Student: The target is an HPt domain-containing protein from Berkiella: MGSSVVSPNINTQLLNDFQVAFQKDLGELIELYLIDARKKFSNLLSALEAKNLENFTGAARELRRRSIDVGAISFSHSCLALEISTQEMRLEHLKKIVFQLEIQFNEVEEELLHIKAAHVAKIKKPF

The starting design is an 85-residue minibinder: VRKKLSKKAAKALKKIIKKLAEALDVDVDVDDDDDDDDDEVKKLASNLLKLVKKYKKQKDPKTRLIALRAILDFKDIYIDVYLDQ

Modelled complex:
Amino acid sequence: MGSSVVSPNINTQLLNDFQVAFQKDLGELIELYLIDARKKFSNLLSALEAKNLENFTGAARELRRRSIDVGAISFSHSCLALEISTQEMRLEHLKKIVFQLEIQFNEVEEELLHIKAAHVAKIKKPF
Amino acid sequence: VRKKLSKKAAKALKKIIKKLAEALDVDVDVDDDDDDDDDEVKKLASNLLKLVKKYKKQKDPKTRLIALRAILDFKDIYIDVYLDQ
Repeated sequence: MGSSVVSPNINTQLLNDFQVAFQKDLGELIELYLIDARKKFSNLLSALEAKNLENFTGAARELRRRSIDVGAISFSHSCLALEISTQEMRLEHLKKIVFQLEIQFNEVEEELLHIKAAHVAKIKKPF
Repeated sequence: VRKKLSKKAAKALKKIIKKLAEALDVDVDVDDDDDDDDDEVKKLASNLLKLVKKYKKQKDPKTRLIALRAILDFKDIYIDVYLDQ
């Protein structure tokens, strides 16, 4: 209808629709996150091996965003710190941080499995 | 370099829309032209919103996970390029 571009309004609506779509899908978001999480760590390490800072930053950003989607906020802050560190850190230091992040992830995974199980129980409430 | 990254992102978004539409059995018109300006990407975002509505109605769990993965992949790329993250 109008000839002018209304880019900011379209972007805001897309973000809102994502948030609405995910409110009832927490169990599925957790399931997807856990299925894909080890691949995301592999992507971080592969990017470091290739000395590809752009891919490394992108993979860290993706892990951060997926962690927010499942409510792992503390872990997402660790991912952000990694995402930012690519500007000033040596590759060996980044490798060390990635391994430390993976150890932290073990705790996150355990908690997410309990949350998913509780969420599934609510949906299937027998009585 | 900046243009290459934007064109690469637009191509990735087109792939994701095609994959998502196939998974949800929805016809979408995705132009294979190399035109990667703002109008094309906004059309892709509009297609995504349509597909999100179809995803919300999908009941098959395997199809829902495939679609959800594609939707999240699209969201990440679109936010990086066009919401100035």

How does it sit on the target?

Tutor: It has no dependable predicted pose. Every structure and binding effect we discuss is computed rather than measured. Each variant builds on the running best, and its substitutions carry forward only if it ranks higher.

Student: Where does the L49->R, R69->T variant land relative to the running best, our starting design?

Tutor: Below it, by prediction. The binder gains a positive charge in helix 2 and loses one in helix 3. Neither design docks reliably, so contacts cannot explain the drop.

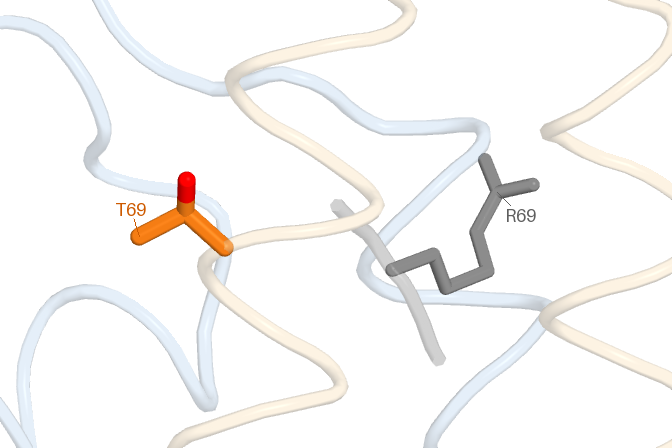
R69->T with the old binder laid onto the new pose, old side chain gray and new orange; target residues, otherwise blue, are too distant to draw. Throughout, dashed lines are the polar contacts of just the one model drawn; the text counts only contacts that most of the models share.

Student: Do L65->W and Y82->G compromise recognition of the target?

Tutor: Yes, predicted recognition suffers. Both lie in helix 3, where glycine could destabilize the helix, but without a settled pose that is conjecture.

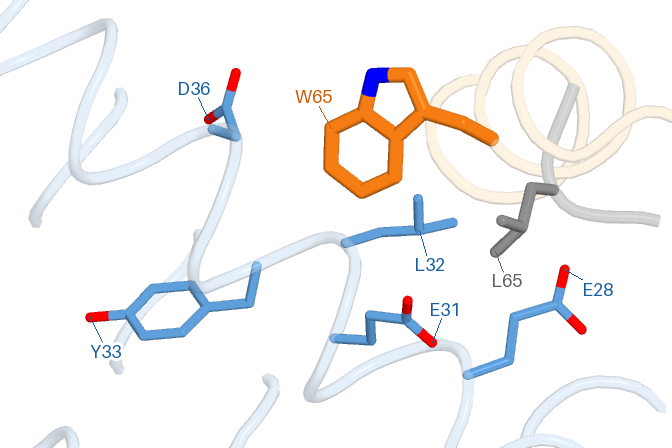
L65->W beside target E28, E31, L32, Y33 and D36.

Student: Is the K56->R, L68->E, D80->R variant worth synthesizing if my goal is tighter binding?

Tutor: No, it is expected to bind worse. Helix 2 keeps its charge, while helix 3 trades a hydrophobic residue for an acid and reverses another charge. The placement remains too uncertain to explain the result.

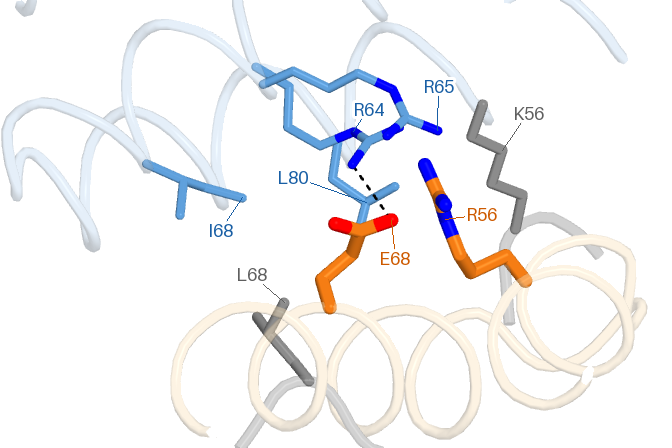
L68->E and K56->R, with the old binder laid onto the new pose, near target R64, R65, I68 and L80.

Student: Where does L48->M with Y78->W land?

Tutor: Above the start in the predictions, so it becomes the running best. A defined pose emerges: M48 in helix 2 rests against target L14 and F18, while W78 in helix 3 contacts target L14 and hydrogen-bonds to target N11. Flexible methionine and a broad indole plausibly suit this hydrophobic patch, though neither earns the credit alone.

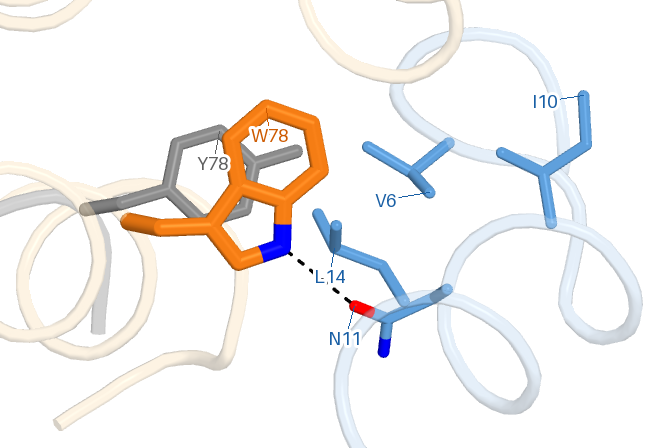
Y78->W among target V6, I10, N11 and L14.

Student: Do L68->F and L72->V compromise recognition?

Tutor: Yes, severely, by prediction. In helix 3, L68 nestles among target F22, E28, L29 and L32, and L72 meets target F22 and R66. The variant has no reliable pose despite staying hydrophobic, suggesting that shape matters here.

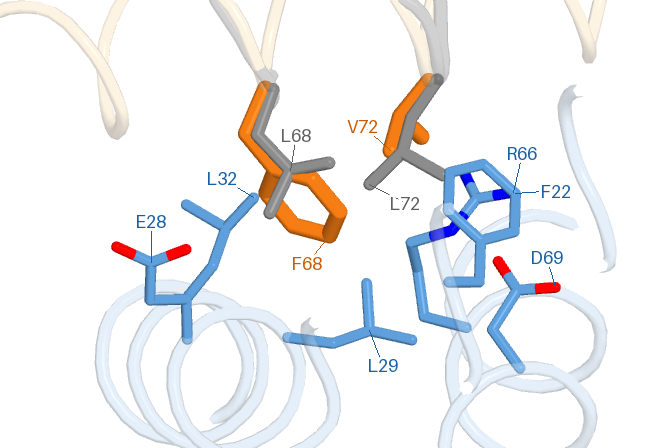
L68->F and L72->V laid onto the earlier pose, near target F22, L29, L32 and R66.

Student: Is V52->A with W78->R worth making for tighter binding?

Tutor: No, predicted binding is far worse. Binder V52 covers target F18, and W78 engages target N11 and L14. Shrinking one and charging the other probably strips hydrophobic cover, and the pose becomes uncertain.

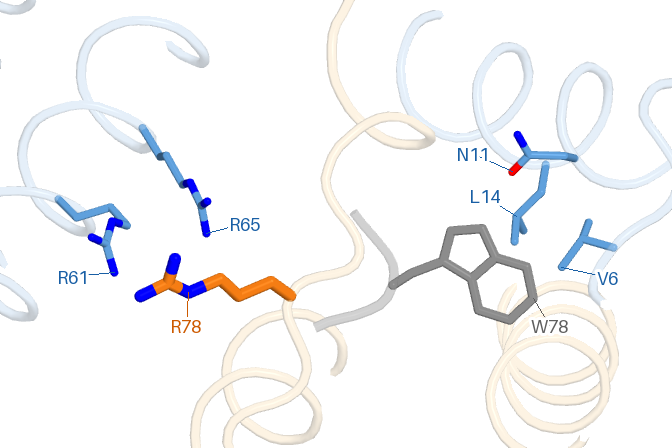
W78->R laid onto the earlier pose, near target N11, L14, R61 and R65.

Student: Where does the D38->E, Y55->L, D76->E variant rank?

Tutor: Far below the running best, as computed. Binder D38 has no stable partner, but Y55 hydrogen-bonds to target D25 and D76 forms a salt bridge with target R66. Leucine cannot make that hydrogen bond, and glutamate changes the acid's reach. Either could contribute to losing the pose.

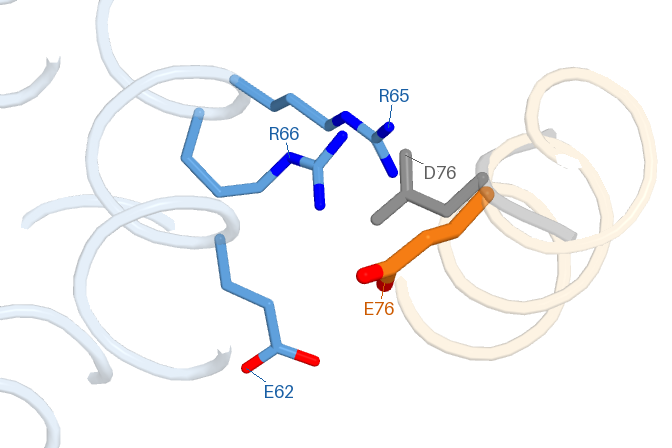
D76->E laid onto the earlier pose, beside target E62, R65 and R66.

Student: Does pairing L72->F with D76->E compromise recognition?

Tutor: Yes, modelled recognition falls sharply. Both original residues meet target R66, and L72 also touches target F22. Larger replacements may crowd this spot, though no trustworthy pose remains to show it.

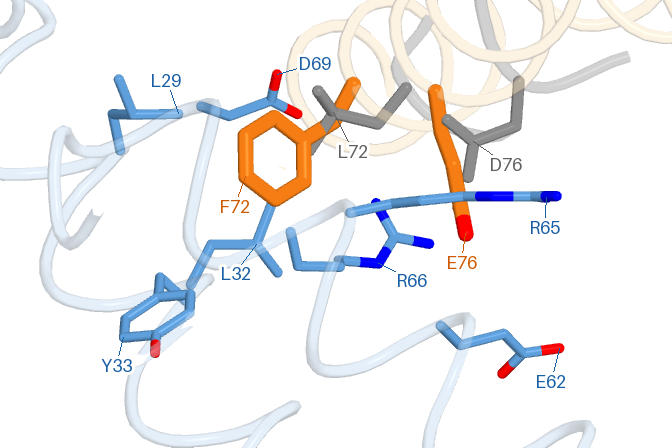
L72->F and D76->E near target L29, L32, R65 and R66.

Student: For tighter binding, should I synthesize the I71->A, D76->N, W78->Y variant?

Tutor: No, it is predicted to bind worse. Binder I71 lies against target F18 and F22, and alanine offers them less surface. Asparagine lacks the charge that pairs with target R66, and tyrosine presents a smaller ring to target L14. With the placement unresolved, each is only a possible cause.

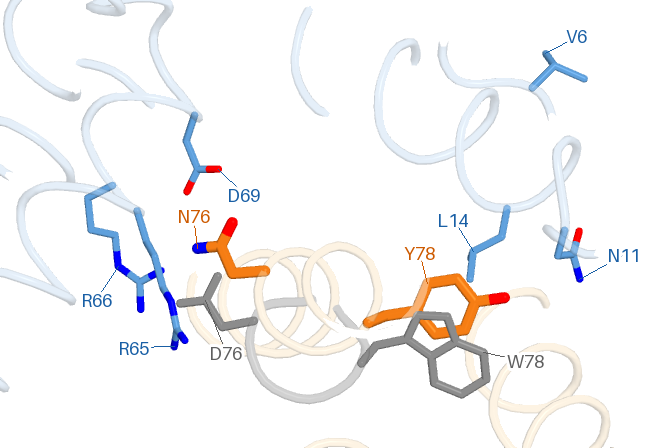
W78->Y and D76->N near target N11, L14, R65 and R66.

Student: Where does V41->L with L68->H land?

Tutor: Far below the running best in the predictions. Binder V41 makes no consistent contact, so suspicion falls on putting polar histidine among target F22, L29 and L32. The variant has no clear pose to confirm that.

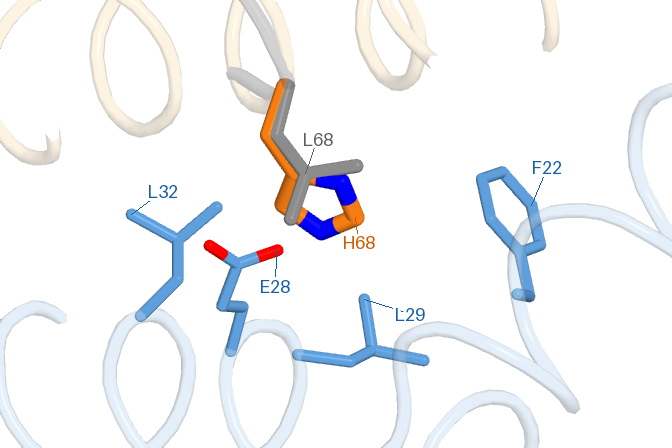
L68->H laid onto the earlier pose, among target F22, E28, L29 and L32.

Student: Do R69->Y and I71->T compromise recognition?

Tutor: Yes, the predicted loss is large. Binder R69 lies along target L32 and pairs with target D36, a salt bridge tyrosine cannot form. Threonine brings a hydroxyl to where I71 meets target F18 and F22. Either might explain why docking becomes unreliable.

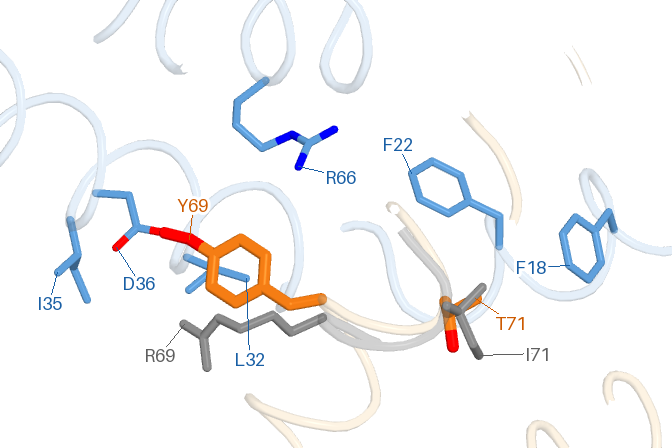
R69->Y and I71->T near target F18, F22, L32 and D36.

Student: Is the V41->Q, L49->R, L65->R variant worth synthesizing for tighter binding?

Tutor: Yes, likely so: predicted binding is far better, making it the running best. Q41 hydrogen-bonds to target N11, where valine has no steady partner. R49 keeps leucine's packing against target Q13, L14 and D17, adding a hydrogen bond to Q13 and a salt bridge to D17. Binder R65 turns simple contact with target E31 into a salt bridge and touches target L32, although binder R64 loses its contact with target E28.

Arginine probably suits these sites because its stem packs while its tip reaches an acid. L49->R also appears in the first, lower-ranked variant, so its context seems to matter.

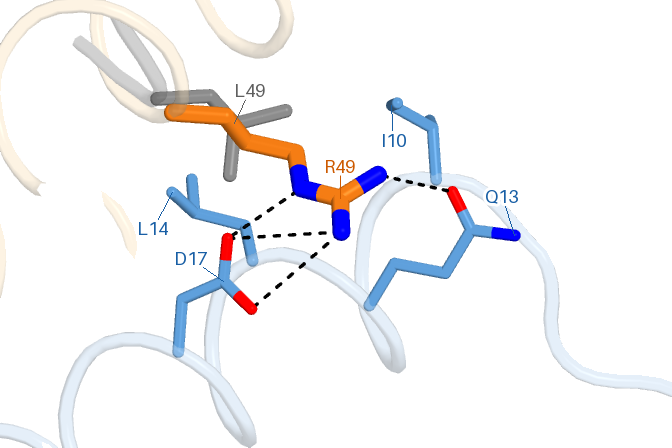
L49->R beside target I10, Q13, L14 and D17.

Student: Where does the V52->M, Y55->R, K75->V variant land?

Tutor: Far below the running best, by prediction, and in a different pose. Position 52 leaves target F18 for E28 and L29. Position 55 loses its hydrogen bond to target D25 and only grazes target L32. V75 still touches target F18 and D69, but lacks lysine's salt bridge to D69 and contact with F22. Removing a positive charge near target R66 apparently does not compensate.

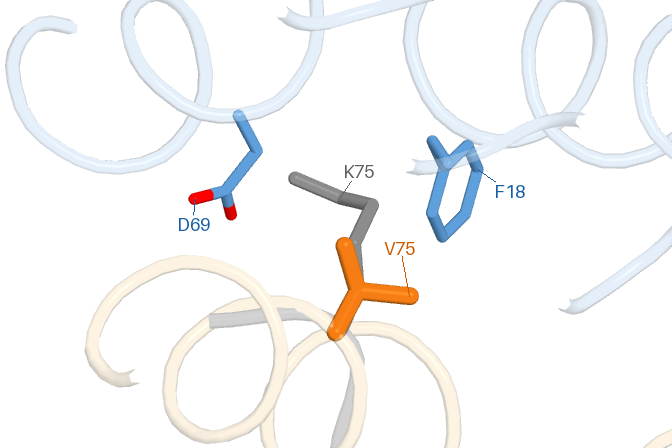
K75->V, with the old binder laid onto the new pose, beside target F18 and D69.

Student: Do K56->I and R69->S compromise recognition?

Tutor: No, predicted recognition is about the same, so the running best stays. K56 just brushes target V20 and A21, whereas I56 settles against A21. S69 gives up the salt bridge to target D36 and most contact with target L32. Either that bridge is dispensable or the substitutions offset each other.

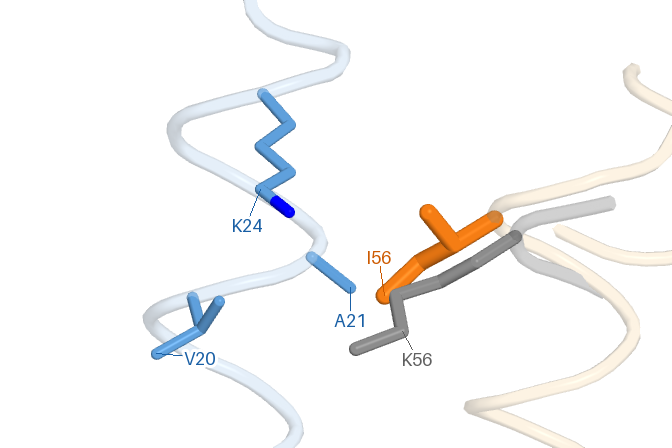
K56->I beside target V20, A21 and K24.

Student: Is M48->A with R49->L worth making for tighter binding?

Tutor: No, it is expected to bind far worse. A48 keeps target L14 but loses F18. L49 still packs, but without the polar bonds to target Q13 and D17. Binder Q41 also loses target N11, and binder L83 loses target L15, suggesting that this end of the interface loosens.

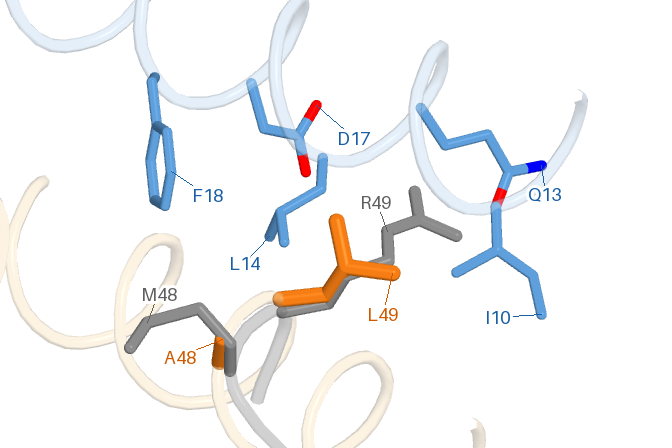
R49->L and M48->A near target Q13, L14, D17 and F18.

Student: Where does Y55->Q with I66->E land?

Tutor: Above the running best in the predictions, so both carry forward. Q55 keeps the hydrogen bond to target D25 without tyrosine's packing, and position 66 in helix 3 has no lasting target contact either way. Binder D76 gains a salt bridge to target R65, which may help, but contacts at the substituted sites do not explain the gain.

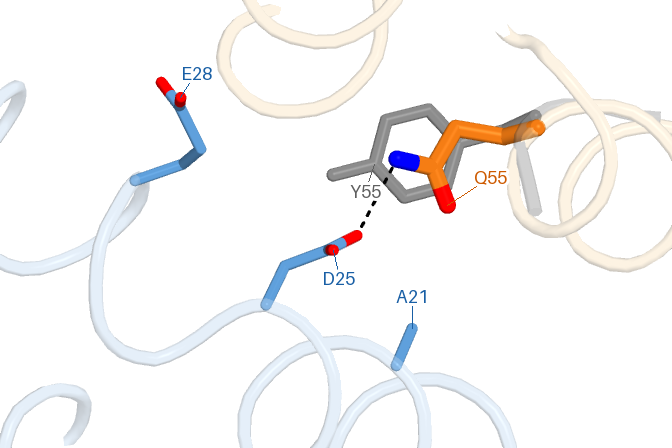
Y55->Q beside target A21, D25 and E28.

Student: Which design is best overall?

Tutor: That last variant, which has a confidently predicted interface and ranks far above the start: VRKKLSKKAAKALKKIIKKLAEALDVDVDVDDDDDDDDDEQKKLASNMRKLVKKQKKQKDPKTRREALRAILDFKDIWIDVYLDQ

It carries V41->Q, L48->M, L49->R, Y55->Q, L65->R, I66->E and Y78->W.

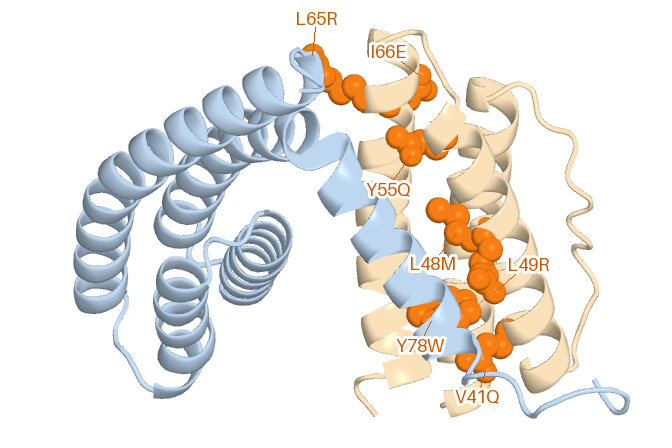
The final complex, target pale blue and binder pale orange, with side chains that differ from the start as orange spheres.

Student: So what does this target want from a binder?

Tutor: The predictions favor a hydrophobic center on helices 2 and 3: M48, V52, L68, I71, L72, F74 and W78, covering target L14, F18, F22 and L29.

Around it, they favor hydrogen-bonding side chains at binder 41 and 55, for target N11 and D25, and complementary charges. Binder R49 meets target D17, binder R64 meets target D25, binder R65 meets target E28 and E31, and binder K75 meets target D69. Binder acids D76 and D80 face target R65, with D76 also reaching target R66.

Since the substitutions come in groups, individual roles remain inferences. Still, the predictions argue against shrinking the central side chains, making them more polar, reshaping the leucines at 68 and 72, or removing the bonding groups at 49, 55, 75 and 76.